User: I'd like to learn what makes a nanobody better against the protein component of ribonuclease P from Oceanospirillaceae, possibly just one domain of it. Residues are numbered sequentially along each chain.
Target sequence: MSGYSYPKQLRLLTGRDYNQVFSHSQFKVSGPLGVFIATPNSLSHPRLGFVIAKKKVKLAVDRNRIKRVMRDNYRLNQHKLPSVDIVFIARPGLGTKENLAITKFCNYAWHKLSEQHKKALKSDKHD
Starting nanobody: QVQLVESGGGLVQAGGSLRLSCAASGNIDDVDLHGWYRQTPGSQRELVATIIEDDSDEAGNTNYVDSVKGRFTISGDNAKNTVYLQMSSLKPEDTAVYYCNLIGWDLLSVEALKYWGQGTQVTVSS

Folding the sequences together gives this model.
């Protein structure tokens, strides 16, 4: 086991933080598995949260598997991400998807969020 | 669309308990997150508690502001489209208008959907 853990400040959003992302999201990556939404934070690192409702993924074992797979992928890739608060919102059907499909979507999402953040910074500088 | 009705507020002595209810009507299929907020005159609404639409048994599906942890419990009843806030060990500083809130995310249009109730008054006398 590596020494890399998923610290709570890097892992958990509070309810206020979720509300901020829902209300002020600037970056979005949508796909058949779900949606990643994000907003810049004032920290020096990203944070990740999940909204995986029971009506979207019925079985608790699947909700927990999905969170574990996504947290592990996030932990390994968080250094590539800007300082944004990120929420994943599940679509119906996600519970049947294999772990590889989930990690592929995560990798795509991290890349797209980083691109969107860079584009937003360039727009602010030109103004 | 979605209509929210809060109930269960009232006057209670410090140390007492109240149970707030938030009944939702309309199409809530896109709702992902339920919340309770509170507001005193002259202040912004502040978060109290949230719950992911769920069977309420899983750790991490609920969140609370620090000032209510251990005293308030948020829960849901999906069959009744109702979310509850069980308030115990009430203090005068808990006096406020309590609002329920639902947030969904339209995955096709990628737009947030936010719904608020009209509020219910909770008054805690010392």
């Amino acid at each position: 086991m590596s020494g890399y853990s998923y610290p709570k400040q890097l892992r958990l959003l509070t309810g206020r933080d979720y509300n901020q992302v829902f209300s002020h999201s600037q970056f979005k990556v949508s796909g058949p598995l779900g949606v990643f939404i994000a907003t810049p934070n004032s920290l020096s690192h990203p944070r990740l949260g999940f909204v995986i409702a029971k009506k979207k993924v019925k079985l608790a074992v699947d909700r927990n598997r999905i969170k574990r797979v996504m947290r592990d992928n996030y932990r390994l890739n968080q250094h590539k991400l800007p300082s944004v608060d990120i929420v994943f919102i599940a679509r119906p059907g996600l519970g049947t998807k294999e772990n590889l499909a989930i990690t592929k979507f995560c990798n795509y999402a991290w890349h797209k969020l980083s691109e969107q953040h860079k584009k937003a910074l360039k727009s602010d500088k030109h103004d | 669309q979605v209509q929210l009705v809060e109930s269960g507020g009232g006057l209670v002595q410090a140390g007492g308990s109240l149970r707030l209810s938030c009944a939702a009507s309309g199409n809530i299929d896109d709702v992902d997150l339920h919340g309770w907020y509170r507001q005193t005159p002259g202040s912004q609404r502040e978060l109290v508690a949230t719950i992911i639409e769920d069977d309420s048994d899983e750790a991490g599906n609920t969140n609370y502001v620090d000032s209510v942890k251990g005293r308030f419990t948020i829960s849901g009843d999906n069959a009744k489209n109702t979310v509850y806030l069980q308030m115990s060990s009430l203090k005068p500083e808990d006096t406020a208008v309590y609002y329920c809130n639902l947030i969904g995310w339209d995955l096709l249009s990628v737009e947030a959907l936010k719904y608020w109730g009209q509020g219910t008054q909770v008054t805690v006398s010392s």
How does this starting design sit?

Model: The target is the protein partner of a bacterial tRNA-processing enzyme, and the face in question is rich in lysine and arginine, with oily patches between. The binder meets it with acidic loops. In CDR1, Asp32 pairs with the target's Lys56. In CDR2, Asp54 and Asp55 pair with target Arg63, and Asp55 also with Lys54, while Glu53 holds Lys55. In CDR3, Trp105 packs on target Phe22, Ile37 and Ile89, Leu107 on Arg91, and Val110 on Lys28 and Ser30. All of this, contacts and outcomes alike, comes from computer-predicted structures judged at the interface, not from measurement. Whether any of these designs really binds is unknown.

User: The first step joins two CDR3 substitutions. How would I103P/K114Y change the interaction with the target?

Model: It is predicted to weaken it greatly, so the starting design stays the running best. Neither Ile103 nor Lys114 has a steady target contact beforehand, so no lost contact explains the drop. The model also can't place the variant reliably. One possible reason is that proline stiffens the loop, but the two changes can't be separated.

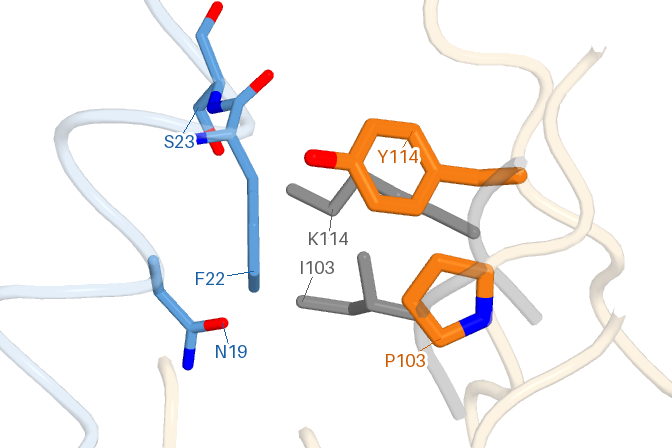
Close-up of I103P/K114Y near target Asn19, Phe22 and Ser23, with the old side chains gray, the new ones orange and the target's residues blue. Only one of the repeated predictions is pictured each time, with dashes for its possible hydrogen bonds; the text follows the consensus of the predictions, so the two can differ.

User: Position 103 again, now with its neighbor at 107. In the computational model, does I103L/L107A tighten or loosen the complex with the target?

Model: Neither; the modelled complex scores about the same, and the starting design is kept. Leu103 now packs on target Phe22. At 107, alanine loses leucine's packing on the target's Arg91, though the backbone there now hydrogen-bonds to Arg91. Binder Asp55 also loses its salt bridge with Lys54. The gains and losses may simply offset each other.

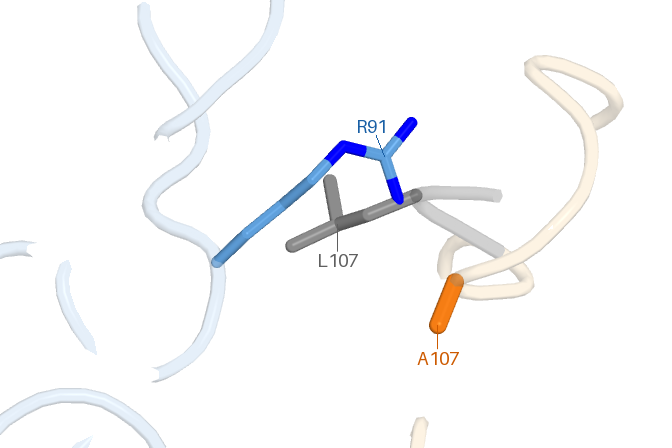
Close-up of L107A near target Arg91, with the old binder laid onto the new pose.

User: On to CDR2, where Ile52 packs on target Val51 and Asp54 pairs with target Arg63. Does I52S/D54G reduce binding to the target?

Model: Yes, the prediction is that it reduces it, and the running best doesn't change. The variant has no trustworthy pose, so its new contacts can't be read. What the substitutions remove is clear enough: an oily side chain beside a valine and an acid beside an arginine. Losing either could plausibly hurt, and this step doesn't say which matters more.

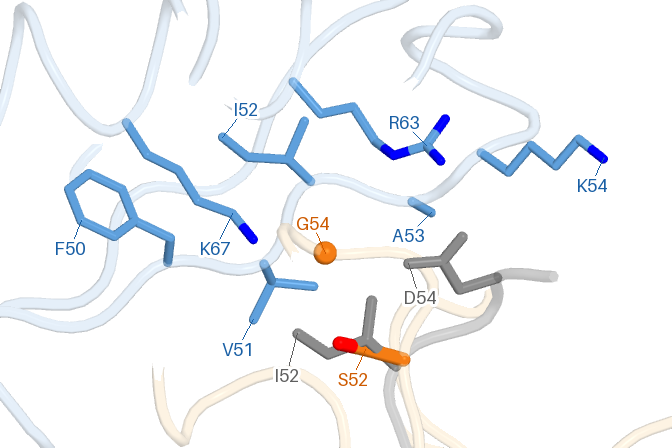
Close-up of I52S/D54G, laid onto the earlier design's pose, near target Phe50, Val51, Ile52, Ala53, Lys54, Arg63 and Lys67.

User: Staying in CDR2, is the E53D/E58V variant an improvement over the running best for binding the target?

Model: No, it's a step backward by prediction, and it isn't carried forward. Glu53 starts out packed on target Ala53 and Lys55, with its side chain hydrogen-bonded to the backbone of Lys55. Glu58 only grazes Arg63 and Lys67. Aspartate keeps the charge at 53 but is shorter, while valine removes the charge at 58. Less acid facing a basic surface is a plausible cause, but the variant's pose is too uncertain to confirm it.

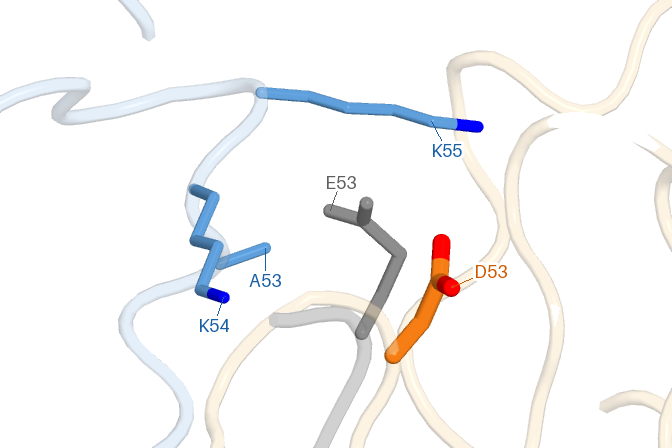
Close-up of E53D near target Ala53, Lys54 and Lys55.

User: Now a single substitution, back at 103 in CDR3. With I103F, is binding to the target tightened or loosened?

Model: Seemingly neither: the prediction is about level, and the starting design remains the running best. Phe103 packs on the target's Phe22, which Ile103 didn't do steadily, and binder Tyr37 now packs on Asn19. Against that, Asp54 loses its salt bridge with Arg63, and Glu53 loses a backbone hydrogen bond with Lys54. The new aromatic contact may be paid for by the lost charge pairing.

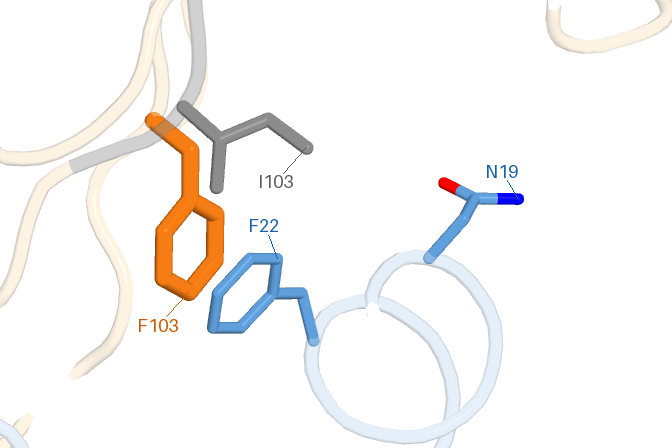
Close-up of I103F near target Asn19 and Phe22.

User: The next step trades oily side chains for other oily ones in CDR3. Is the binding of the binder to the target lower or higher after L107V/V110M?

Model: Neither; it's predicted to be essentially the same, and the running best stands. Val107 still packs on target Arg91. Met110 still packs on Lys28 and Ser30, and its backbone keeps the hydrogen bond to Lys28. Similar chemistry giving similar contacts probably accounts for the flat result.

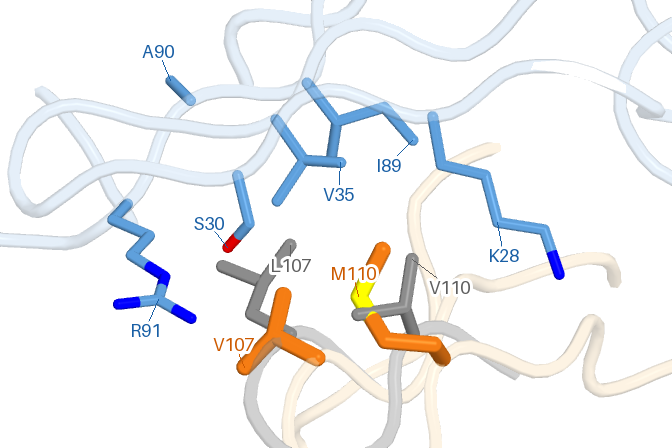
Close-up of L107V/V110M near target Lys28, Ser30, Val35, Ile89, Ala90 and Arg91.

User: What if position 103 gets a charge instead? How would I103K change the interaction with the target?

Model: It would strengthen it, by a large predicted margin, and this variant becomes the running best. Lys103 hydrogen-bonds to target Asn19 and packs on Phe22 and Ser23. Around it, binder Asp32 gives up its salt bridge with Lys56 and packs on Phe22, while Asp30 picks up a salt bridge with Lys56. Ile52 loses its packing on Val51. Since this substitution stands alone, the gain is its own. Leucine and phenylalanine also reached Phe22, so lysine's likely advantage is a long chain that can pack there and still offer a polar end to Asn19.

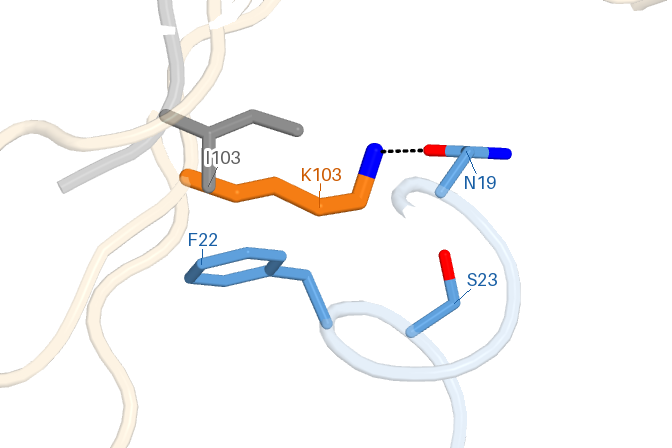
Close-up of I103K near target Asn19, Phe22 and Ser23.

User: Next door, Gly104 has no side chain and only brushes target Phe22. In the computational model, does G104E tighten or loosen the complex with the target?

Model: It loosens the modelled complex severely, so the Lys103 design is kept. The variant can't be placed with confidence, so the contacts don't show why. A reasonable inference is that this tight spot, next to an oily ring, has no room for a long charged side chain.

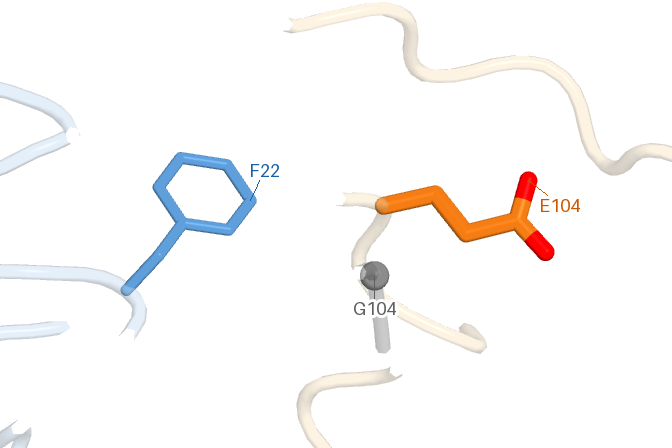
Close-up of G104E near target Phe22.

User: Over to CDR1, where Leu33 packs on target Asn19 and Phe22. Does D29N/L33T reduce binding to the target?

Model: Yes, it's predicted to reduce it sharply, and the running best is unchanged. Asp29 touches the target through its backbone, which hydrogen-bonds to Lys55 and Lys56, so its side chain isn't the direct link. Threonine is smaller and more polar than leucine, which may suit Phe22 poorly. Without a reliable pose, and with two changes at once, that stays a suspicion.

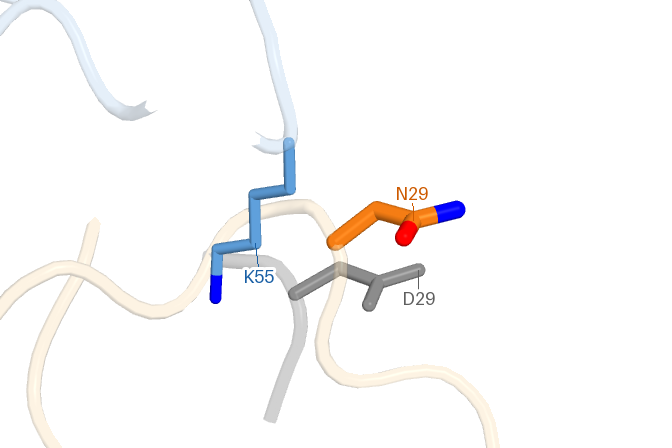
Close-up of D29N near target Lys55.

User: The next pair adds an acid in CDR2 and shrinks the large aromatic in CDR3. Is the S56D/W105V variant an improvement over the running best for binding the target?

Model: Yes, a predicted improvement, and it becomes the new running best. Ser56 was hydrogen-bonded to target Lys67; Asp56 forms a salt bridge with Arg63 instead. Val105 keeps tryptophan's packing on Phe22, Ile37 and Ile89 but gives up Lys28. Putting an acid opposite an arginine is a likely source of the gain, though the smaller residue at 105 could also contribute.

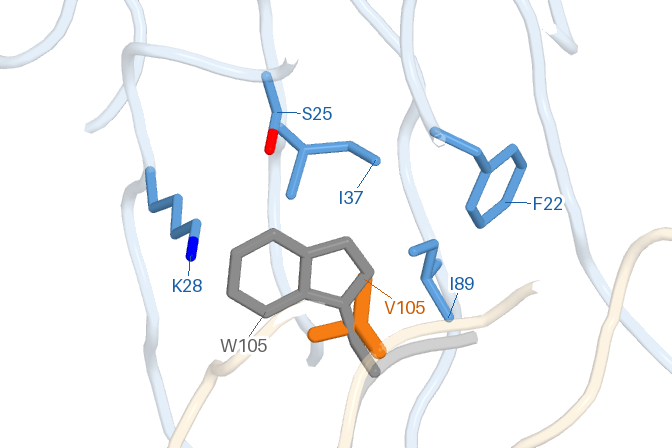
Close-up of W105V near target Phe22, Ser25, Lys28, Ile37 and Ile89.

User: Leu33 comes up again, along with the new acid. With L33T/D56E, is binding to the target tightened or loosened?

Model: Loosened, by the look of the prediction, and by a lot; the running best holds its place. Leu33 was packed on target Tyr18, Asn19 and Phe22, and Thr33 keeps only Phe22. Glu56 is still an acid but pairs with Lys67 rather than Arg63. The thinner packing at 33 is a plausible cause, but the shift at 56 can't be ruled out.

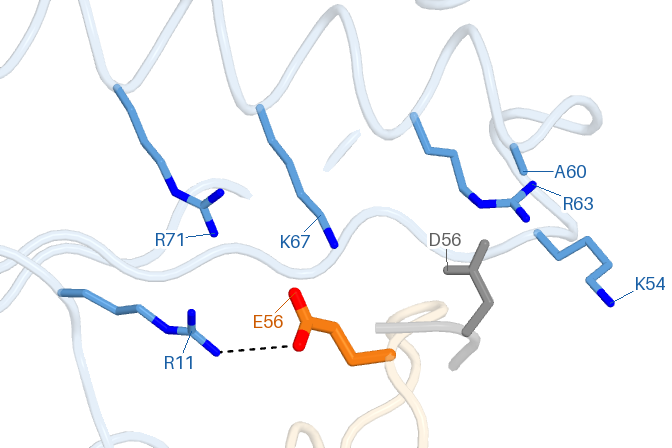
Close-up of D56E near target Arg11, Lys54, Ala60, Arg63, Lys67 and Arg71.

User: Asp54 has no steady contact in the current design. Is the binding of the binder to the target lower or higher after D54Y/V110D?

Model: Lower, and far lower by prediction, so nothing is carried forward. Oddly, the contacts look respectable. Tyr54 packs on target Ala53 and Lys54. Asp110 keeps its backbone hydrogen bond to Lys28, still packs on that lysine, and adds a hydrogen bond to Ser30. The contacts don't explain the size of the drop, and the pair can't be split.

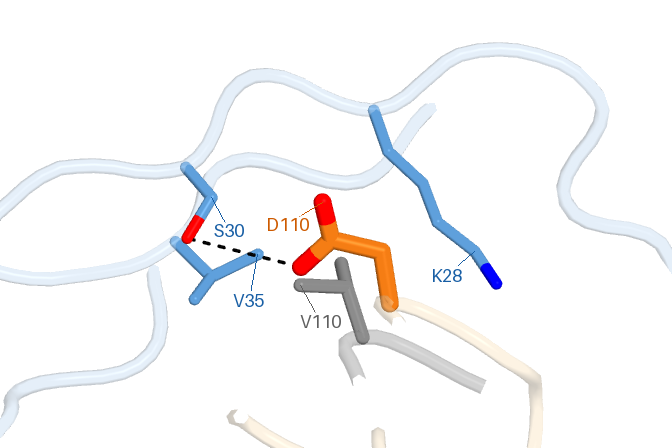
Close-up of V110D near target Lys28, Ser30 and Val35.

User: Position 110 returns with a different partner, Asp57 of CDR2, which has no steady contact. How would D57N/V110L change the interaction with the target?

Model: It would strengthen it, according to the prediction, and this becomes the running best. Asn57 hydrogen-bonds to target Tyr18 and, through its side chain, to the backbone of Phe50. Leu110 keeps the backbone hydrogen bond to Lys28 and the packing on Ser30, and swaps its packing on Lys28 for Val35. Asp54 also settles against Val51 and Ile52. A neutral amide making new hydrogen bonds and a larger oily side chain meeting a valine are both sensible contributors; the step doesn't rank them.

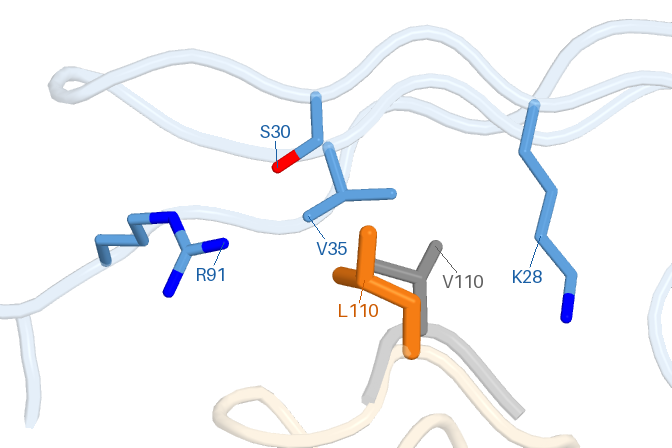
Close-up of V110L near target Lys28, Ser30, Val35 and Arg91.

User: Now an aromatic goes back in at 105. In the computational model, does V105Y tighten or loosen the complex with the target?

Model: It loosens the modelled complex, and Val105 stays. Tyr105 keeps the packing on target Ile37 and Ile89, and even adds packing on Lys28 and Val35 plus a hydrogen bond to Lys28. So the contact list doesn't account for the loss. Perhaps the bulkier ring fits this oily patch less comfortably than valine.

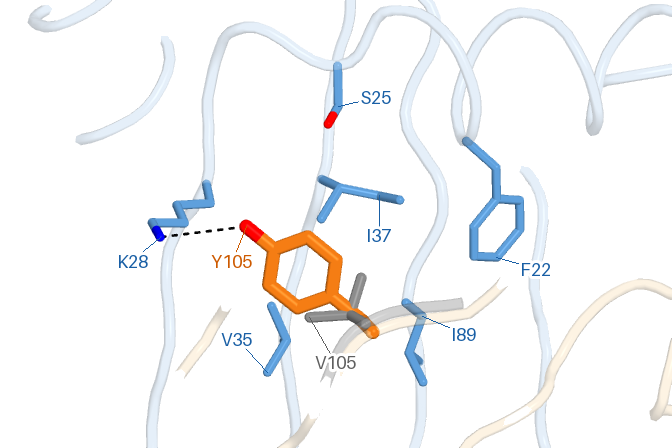
Close-up of V105Y near target Phe22, Ser25, Lys28, Val35, Ile37 and Ile89.

User: Asp54 is better placed now: it pairs with target Lys67, and its side chain hydrogen-bonds to the backbone of Ile52. Does D54M reduce binding to the target?

Model: Yes, the prediction is a reduction, and the running best is retained. Met54 has no steady contact at all. Asn57 also loses its hydrogen bonds to Tyr18 and Phe50, although binder Glu58 gains a salt bridge with Lys67. This is a lone substitution, so the loss follows from it, most likely because methionine has no charge to offer the lysine.

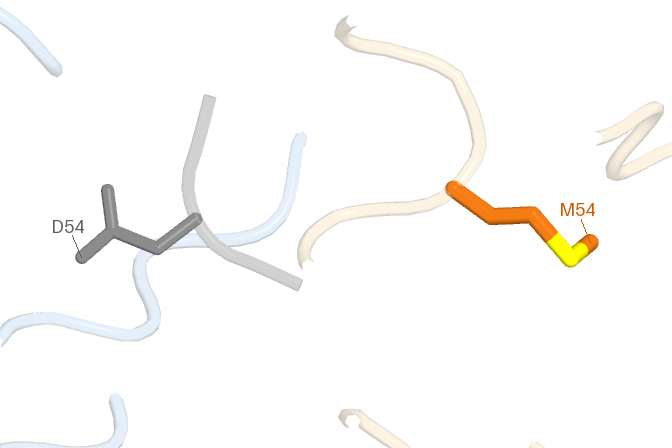
Close-up of D54M, with the old binder laid onto the new pose and no target residue close enough to be drawn.

User: Next, CDR1 and CDR2 change together. Is the L33H/N57Y variant an improvement over the running best for binding the target?

Model: No, it's a predicted step backward, and it's left behind. His33 still packs on target Tyr18, Asn19 and Phe22, as leucine did. Tyr57, however, has no steady contact, so asparagine's hydrogen bonds to Tyr18 and Phe50 are gone. New contacts from Glu53 to Ala53 and Lys55 don't make up for it. The lost hydrogen bonds are the likelier reason, though histidine may share the blame.

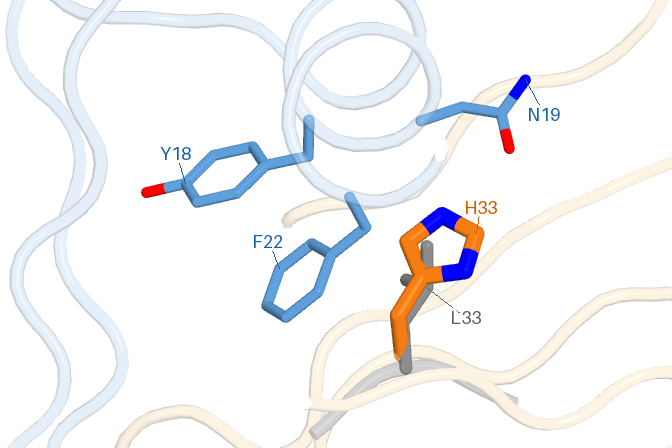
Close-up of L33H near target Tyr18, Asn19 and Phe22.

User: Glu58 now forms salt bridges with target Arg11 and Arg71 and packs on Tyr6. With E58Y/L110W, is binding to the target tightened or loosened?

Model: Loosened, by the look of the model, and heavily; the running best is untouched. Tyr58 has no steady contact, so both salt bridges vanish. Trp110 keeps leucine's contacts with Lys28, Ser30 and Val35 and adds Arg91. Losing the acid that faces two arginines is the natural suspect, but the bulky tryptophan came along too.

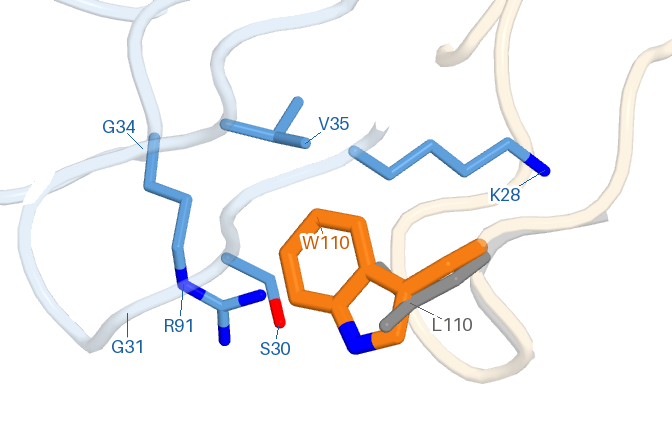
Close-up of L110W near target Lys28, Ser30, Gly31, Gly34, Val35 and Arg91.

User: And Lys114, whose side chain now hydrogen-bonds to the backbone of target Ser23? Is the binding of the binder to the target lower or higher after K114R?

Model: Neither; it's predicted to be essentially the same, so lysine is kept. Arg114 makes the same hydrogen bond and the same packing on Ser23. Both side chains are long and positively charged, which probably makes them interchangeable here.

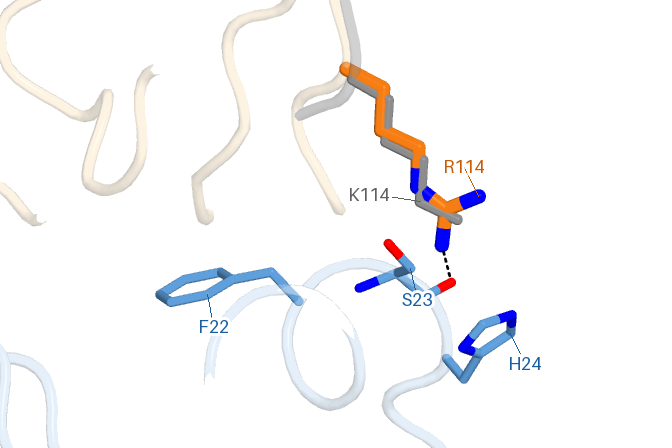
Close-up of K114R near target Phe22, Ser23 and His24.

User: Which design comes out on top, then?

Model: The one carrying I103K, S56D, W105V, D57N and V110L, which is predicted to be far better than the start.
Final design: QVQLVESGGGLVQAGGSLRLSCAASGNIDDVDLHGWYRQTPGSQRELVATIIEDDDNEAGNTNYVDSVKGRFTISGDNAKNTVYLQMSSLKPEDTAVYYCNLKGVDLLSLEALKYWGQGTQVTVSS

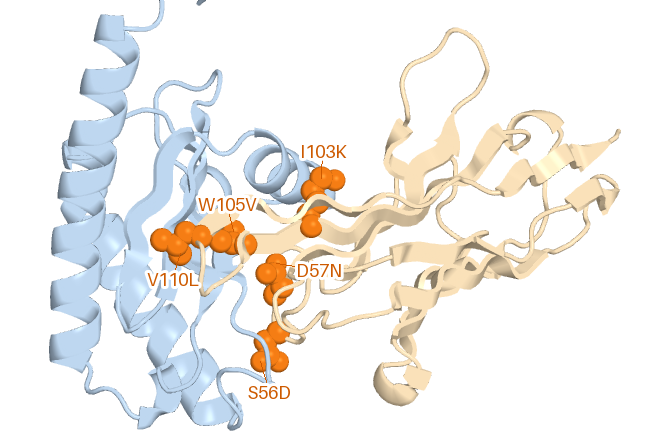
The whole final complex, with the target pale blue, the binder pale orange and the side chains that differ from the start shown as orange spheres.

User: So what does this target want from a binder?

Model: The predictions favor acids in CDR2 facing the target's basic residues: Asp54 toward Lys67, Asp56 toward Arg63, and Glu58 toward Arg11 and Arg71. The case is firmest at 54, where methionine alone costs binding in the model. At 56 and 58 the substitutions always came in pairs, so the support is weaker. Between those acids, Asn57 suits Tyr18 and the backbone of Phe50, again judging from paired changes.

In CDR3, position 103 wants a lysine, which reaches Asn19, Phe22 and Ser23; leucine and phenylalanine brought no predicted gain. Keep Gly104 small. At 105, a compact oily residue such as valine looks right against Ile37 and Ile89, and tyrosine does worse. At 110, leucine beside Val35 is favored, while aspartate and tryptophan appeared only in much weaker pairs. Position 114 accepts lysine or arginine.

In CDR1, leucine at 33 is the prudent choice against Tyr18, Asn19 and Phe22, since every variant that replaced it fell back, though never as a lone change. Above all, avoid trading away CDR2's acids, and don't assume that more contacts mean a better design: Tyr105 added some and still lost ground in the model.